User: The target is Regulator of ribonuclease activity B domain-containing protein.

Target sequence: MQRNPDLYPNDDNGDTLWHIAQQGVDLSKPREIAFSVVFPTKESALEFSVTLLRFEQKVRCCHYAENTAFPMDVTVYPTMVPSYKAISAFEEELATEAKPLGGLNDGWEFSVDTKDA

Starting nanobody: EVQLVESGGGLVQPGGSLRLSCAASGVTSDTYIMGWFRQAPGKGREFVATHSSGESGSRTNYADSVKGRFTISRDNAGNSVYLQMNSLRAEDTAVYYCLFLLDSGYGGGLGYAYWGQGTQVTVSS

Here is the predicted structure of the unmutated complex.
């Protein structure tokens, strides 16, 4: 399988998507993708969560007692075709909303269904 | 295990009032956010109001369409949320759903936000 740089640019997202494509995953289908954003305070994480819920997003929020710098993780689960462009655009939207609250993007993933494998 | 039951819906004339209640059972972790969403026929689920419990106190948020008319509140135990709806309009007609966002924990958490089954509010003359 030859890597197309238009679909898999030479950066972290392009590399991750290329690796997933090499596993035989069909990237043309809409998938639920988990995007994580981490926060230094509960108040900031909950404010971000309210914003996501207002946009009808599926949201998880949890607290890591042992992570003193960024103990709050907010995960959002949009459905999209996992293209480089769509994923990168959504990360940029999350970063824009998270930055005033002290939040940092902490990556994305989606399940490769082990039953397909 | 976590179950949300809404009540207090009904038929009311424009300008009238209703008070919605939502009781949660089976809650075993901290409740971060309680809220109300609504869905009119043929439309998506629309945000109405939230109450969140932060480090230094609570915070409420409202959709612009309901500000000044609707008030969200909770009981002291934190397992019930209410929506006082005043000055009701025909456009408030919808099924109202309560929502609880709990601390989900890693590896064995409660999952995503919990939604009730809904209570119908109909505003009609």
């Amino acid at each position: 399988m030859q890597r197309n740089p238009d679909l898999y640019p030479n950066d972290d997202n392009g590399d991750t998507l290329w690796h997933i494509a090499q596993q035989g995953v069909d990237l043309s289908k809409p998938r639920e993708i988990a995007f994580s954003v981490v926060f230094p305070t509960k108040e900031s994480a909950l404010e971000f969560s309210v914003t996501l819920l207002r946009f009808e997003q599926k949201v998880r929020c949890c607290h890591y007692a042992e992570n003193t710098a960024f103990p709050m993780d907010v995960t959002v689960y949009p459905t999209m075709v996992p293209s480089y462009k769509a994923i990168s655009a959504f990360e940029e939207e999350l970063a824009t909303e998270a930055k005033p609250l002290g939040g940092l993007n902490d990556g994305w993933e989606f399940s490769v269904d082990t039953k397909d494998a | 295990e976590v179950q949300l039951v809404e009540s207090g819906g009904g038929l009311v004339q424009p300008g009238g009032s209703l008070r919605l209640s939502c009781a949660a059972s089976g809650v075993t972790s901290d409740t971060y956010i309680m809220g109300w969403f609504r869905q009119a026929p043929g439309k998506g689920r629309e945000f109405v109001a939230t109450h969140s419990s932060g480090e230094s106190g609570s915070r409420t948020n409202y959709a612009d369409s309901v500000k000044g008319r609707f008030t969200i509140s909770r009981d002291n135990a934190g397992n019930s949320v209410y929506l006082q709806m005043n000055s009701l309009r025909a456009e408030d007609t919808a099924v109202y759903y309560c929502l609880f966002l709990l601390d989900s924990g890693y590896g064995g958490g409660l999952g995503y936000a919990y939604w009730g089954q809904g209570t119908q509010v109909t505003v009609s003359s």

Model: Every structure and binding outcome here is predicted rather than measured.

User: What do D103G and G111A do in the binder's CDR3?

Model: They bring a large predicted loss. Originally, D103 brushes target strand residues C61, C62 and H63, while G111 grazes target R60. The variant cannot be placed reliably, and such light contacts do not explain why. Adding one glycine and removing another may change the loop's preferred shape.

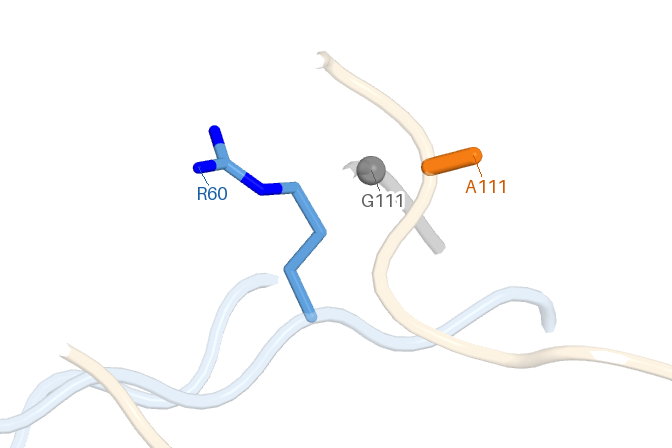
G111A is overlaid on the earlier pose near target R60, with the old residue gray, the new one orange and the target blue. Dashes in these pictures mark polar contacts in a single prediction; some don't hold up in repeat predictions, and the text doesn't count them.

User: What about Y32W in CDR1, with L101M and Y112W in CDR3?

Model: Predicted binding is reduced, so the starting design remains the baseline. There, Y32 nestles against target K42, L46, C61 and M72, L101 meets target C61, and Y112 rests on target K58, R60 and Y77. No dependable pose emerges afterward. The bulkier tryptophans may fit poorly, but no replacement is isolated.

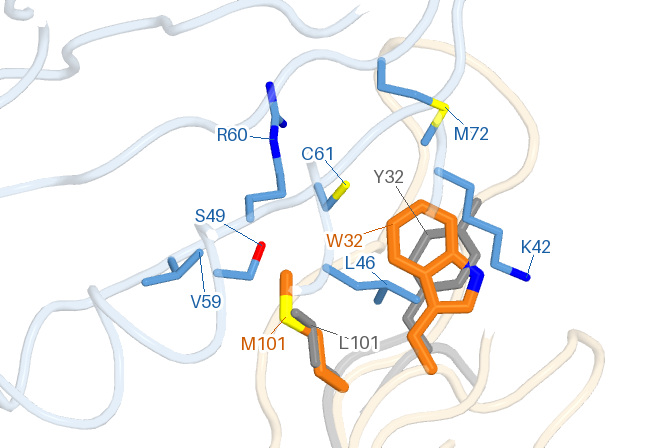
Y32W and L101M are shown with target K42, L46, C61 and M72.

User: And D103S with Y112A?

Model: This pair is inferior by the score. Alanine gives up the tyrosine's packing and only skims target V59, while S103 grazes target C61. Binder S104 also loses its hydrogen bond to target R60. Losing these contacts without compensation plausibly accounts for the result.

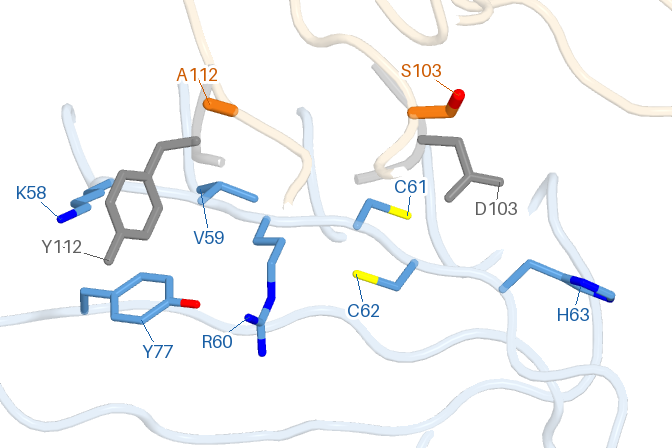
Y112A and D103S appear beside target K58, R60, C61 and Y77.

User: How does G54I in CDR2 fare alongside D103E?

Model: It is a predicted gain, and both replacements enter the baseline. Where glycine hardly reaches target L46, I54 packs against target helix residue E43, probably using the carbon portion of that side chain. Binder R59 gains a salt bridge to the same glutamate. E103 touches the target strand only lightly, as D103 does. The contacts point toward CDR2, though the two effects cannot be separated.

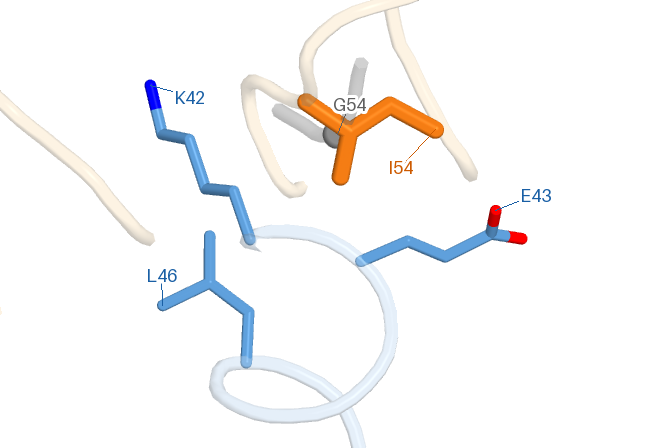
G54I is shown with target K42, E43 and L46.

User: What follows from R59H in CDR2 and L102Y in CDR3?

Model: Predicted binding is sharply reduced. Baseline R59 forms salt bridges with target E43 and E47, while L102 just brushes target C61. The variant has no trustworthy pose, but histidine, shorter and mostly uncharged, would probably struggle to keep those bridges.

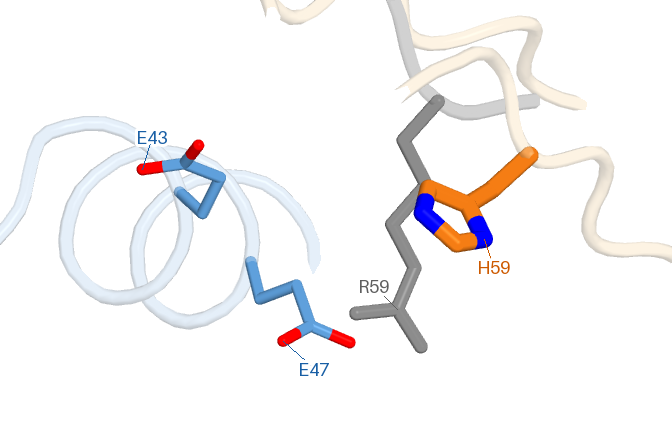
R59H is drawn with target E43 and E47.

User: Suppose the step is I33P in CDR1 plus Y112H?

Model: The result is far inferior by the score. I33 normally covers the hydrophobic target residues L46 and V50, and Y112 lies against target K58, R60 and Y77. The new contacts are uncertain. Proline restricts the backbone and removes an amide hydrogen, so it may distort CDR1, although histidine could also contribute.

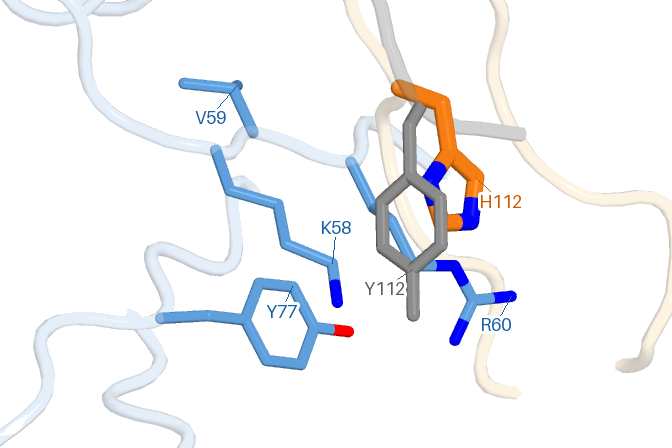
Y112H is overlaid on the earlier pose beside target K58, V59, R60 and Y77.

User: What happens with S53L in CDR2, plus Y106Q and L110D in CDR3?

Model: They give a predicted loss. Position 53 loses its backbone hydrogen bond to target K42, and binder E55 loses its bond to that lysine's backbone. Y106Q trades packing on target Y64 for a hydrogen bond to the backbone of target H63. D110 scarcely reaches target R60, where leucine packs, so the opposite charges yield no salt bridge.

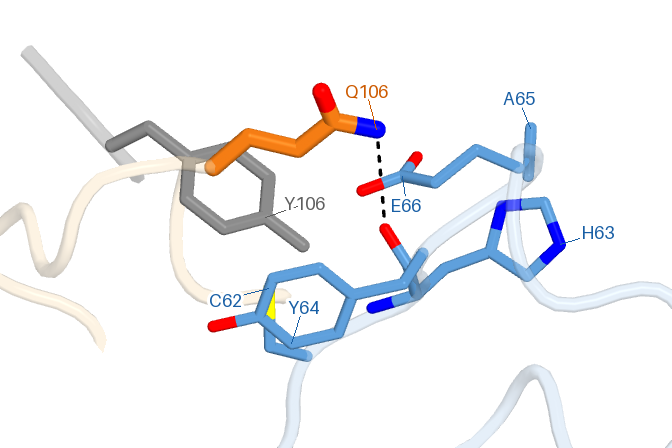
Y106Q appears with target C62, H63 and Y64.

User: How about S53F, R59K and the CDR3 replacement S104I?

Model: A large predicted loss follows, with no reliable placement. All three positions make polar contacts in the baseline: S53 with target K42, R59 with target E43 and E47, and S104 backbone to backbone with target C61. Lysine keeps arginine's charge but not its hydrogen-bonding geometry, and the other replacements add bulk. Any of them could be responsible.

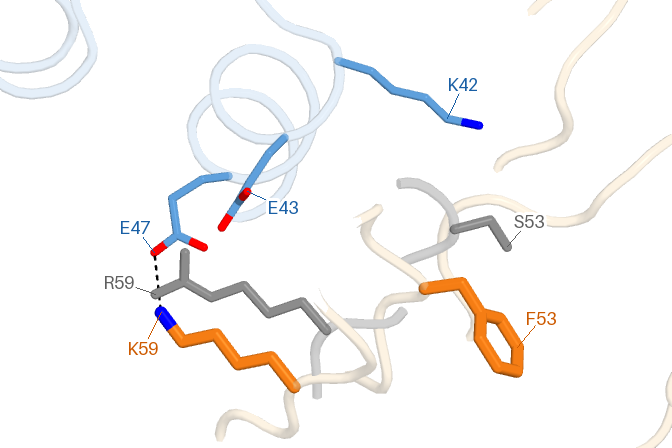
R59K and S53F are shown near target K42, E43 and E47.

User: What do L101Y and G105T do in CDR3?

Model: They leave predicted binding greatly reduced. L101 lightly touches target S49, V59 and C61, and G105 skims target R60. The variant's pose is unresolved. Tyrosine may be too large for the space between helix and strand, or threonine may hinder a turn that glycine permits.

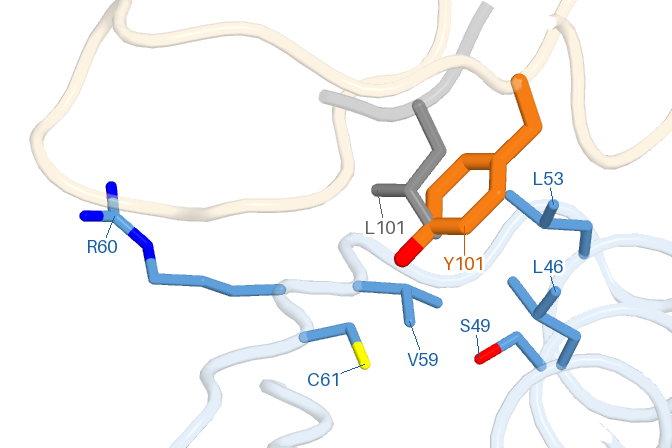
L101Y is drawn among target L46, S49, L53, V59 and C61.

User: And S53L combined with L99I and G105L in CDR3?

Model: By the score, this is inferior to the baseline. Binder L53 again lacks the backbone hydrogen bond to target K42. I99 preserves packing against target L53, and L105 grazes target H63. Binder S104 gains packing on target C62 and a backbone bond with target H63, while binder G111 gains one with target C61. Extra strand contacts thus do not guarantee a better prediction.

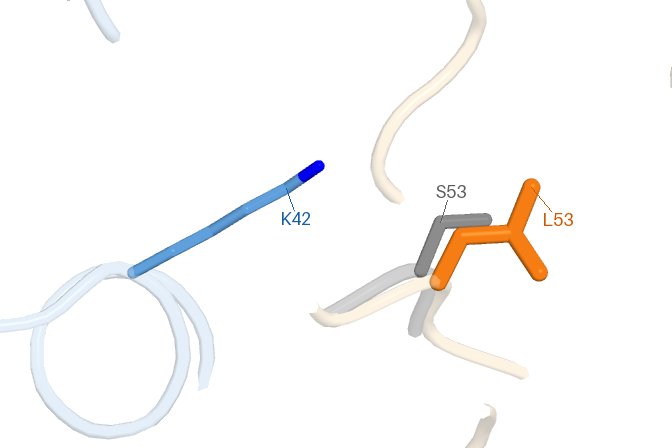
S53L is shown beside target K42.

User: What comes of Y32G with Y112I?

Model: The predicted loss is large. Two aromatic rings disappear, one from target K42, L46, C61 and M72, the other from target K58, R60 and Y77. No convincing pose remains. Removing both may sacrifice too much packing, or glycine may loosen CDR1.

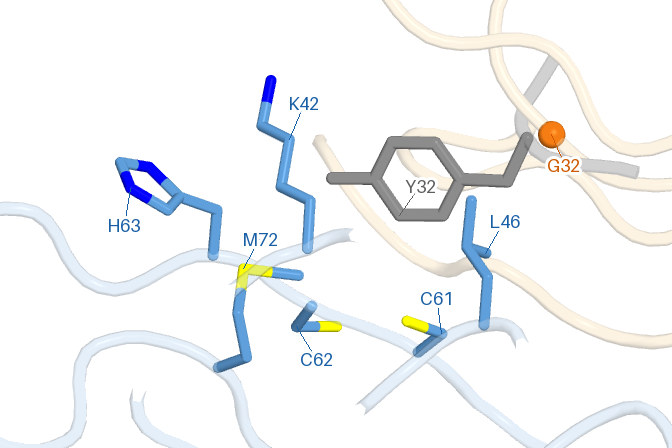
Y32G appears with target K42, L46, C61 and M72.

User: How do Y106F and L110I compare?

Model: Predicted binding is essentially unchanged, and the baseline stays. Y106 rests against target Y64, whereas F106 finds no consistent partner. I110 only brushes target R60, where leucine packs. These two baseline contacts therefore seem to contribute little.

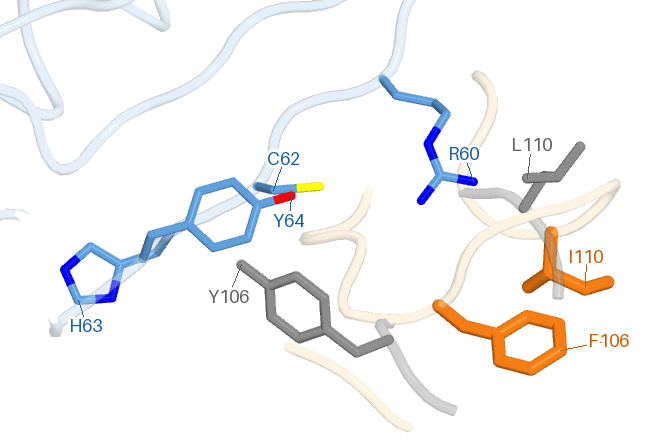
Y106F and L110I are shown with target R60, C62, H63 and Y64.

User: What about Y112S with its CDR3 neighbour A113V?

Model: Predicted binding is improved, and both are carried forward. Serine keeps contact with target R60 while giving up packing on target K58 and Y77. Valine packs against target L53 and V59, which alanine hardly reaches. Its extra methyl groups suit that hydrophobic patch and may compensate for the missing ring. Despite the earlier losses, tyrosine is not indispensable at 112.

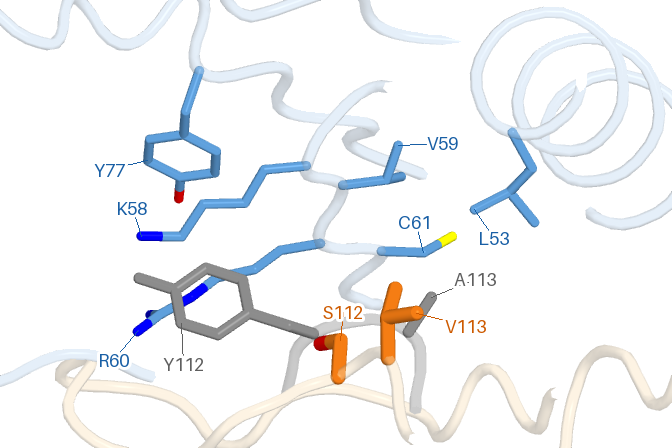
Y112S and A113V are drawn with target L53, K58, V59, R60 and Y77.

User: What is the effect of S52M in CDR2, with L102S and S104V?

Model: The trio is superior by the score and becomes the baseline. S52 packs only on target L46, while the longer, flexible methionine spans target E43, L46 and E47. V104 retains the backbone bond to target C61 and extends its packing from target R60 to C62. S102 makes only glancing contact. Binder D30 gains a salt bridge to target K42, as binder R59 loses its bridge to target E43. Broader packing on both helix and strand is a plausible explanation.

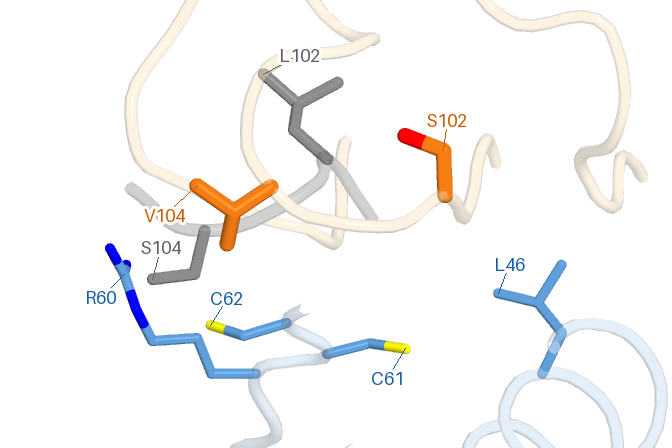
S104V and L102S appear with target L46, R60, C61 and C62.

User: And R59P, L99I and L101P together?

Model: Predicted binding is greatly reduced, and the binder adopts a different pose. P59 lies against target K42 and L46, without arginine's salt bridge to target E47. Position 99 loses its hold on target L53, and position 101 moves there from target L46 and S49. The two prolines may reshape the binding surface.

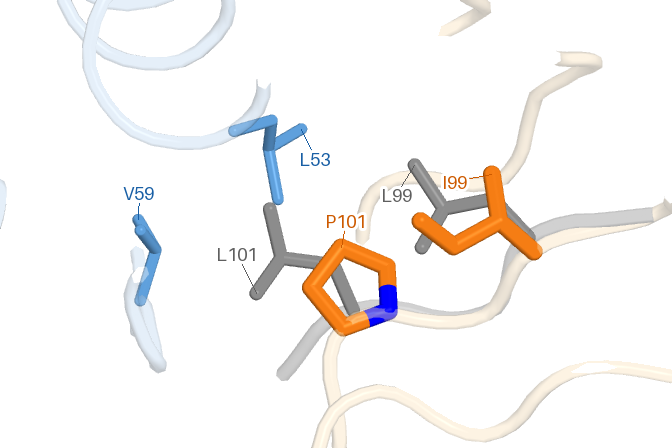
L101P and L99I are shown near target L53 and V59, with the old binder overlaid on the new pose.

User: What happens with S29Y in CDR1, M52R and S102F?

Model: This step is far inferior by the score and gives no reliable pose. In the baseline, S29 grazes target K42 and S102 grazes target L46 and C61, so aromatic rings might crowd those spots. Arginine could in principle pair with target E43 or E47, but its charge may sit poorly over target L46, which methionine covers.

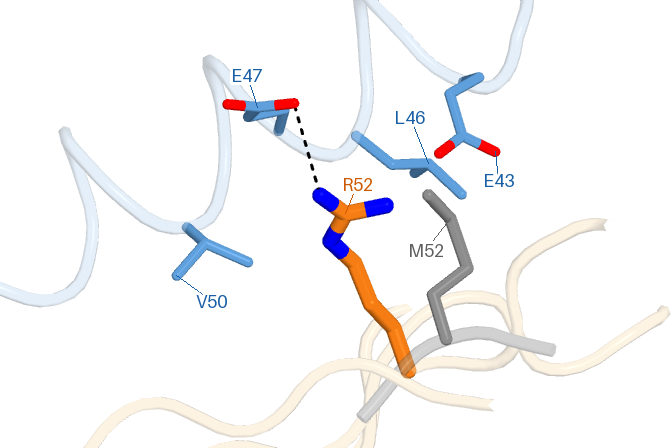
M52R is drawn with target E43, L46, E47 and V50.

User: Which design is best overall?

Model: The one carrying S52M, G54I, L102S, D103E, S104V, Y112S and A113V. It shows a large predicted gain over the start, and its interface is modelled with confidence.

Its sequence: EVQLVESGGGLVQPGGSLRLSCAASGVTSDTYIMGWFRQAPGKGREFVATHMSIESGSRTNYADSVKGRFTISRDNAGNSVYLQMNSLRAEDTAVYYCLFLSEVGYGGGLGSVYWGQGTQVTVSS

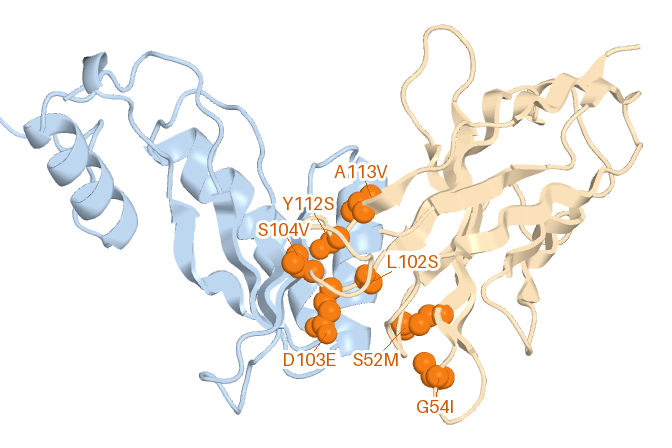
The whole final complex shows the target in pale blue and the binder in pale orange, with side chains that differ from the start as orange spheres.

User: What does this target want from a binder?

Model: The predictions favor hydrophobic coverage of target helix residues L46, V50 and L53. Binder I33, M52, L99, L101 and V113 supply it, together with framework F37 and F47, while I54 extends the packing to target E43. Complementary charges border this patch: binder R59 pairs with target E47, and binder D30 and E103 with target K42.

Along the target strand, they favor compact residues that pack against R60 and hydrogen-bond to the backbone of C61, as binder V104 and S112 do. Binder positions 106 and 110 tolerate conservative replacements.

They disfavor combinations that put proline at binder 33, 59 or 101, replace R59 or Y32, enlarge S53, or bring aromatic rings to 101 or 102. Since every step changes several residues, these single-position preferences remain inferences.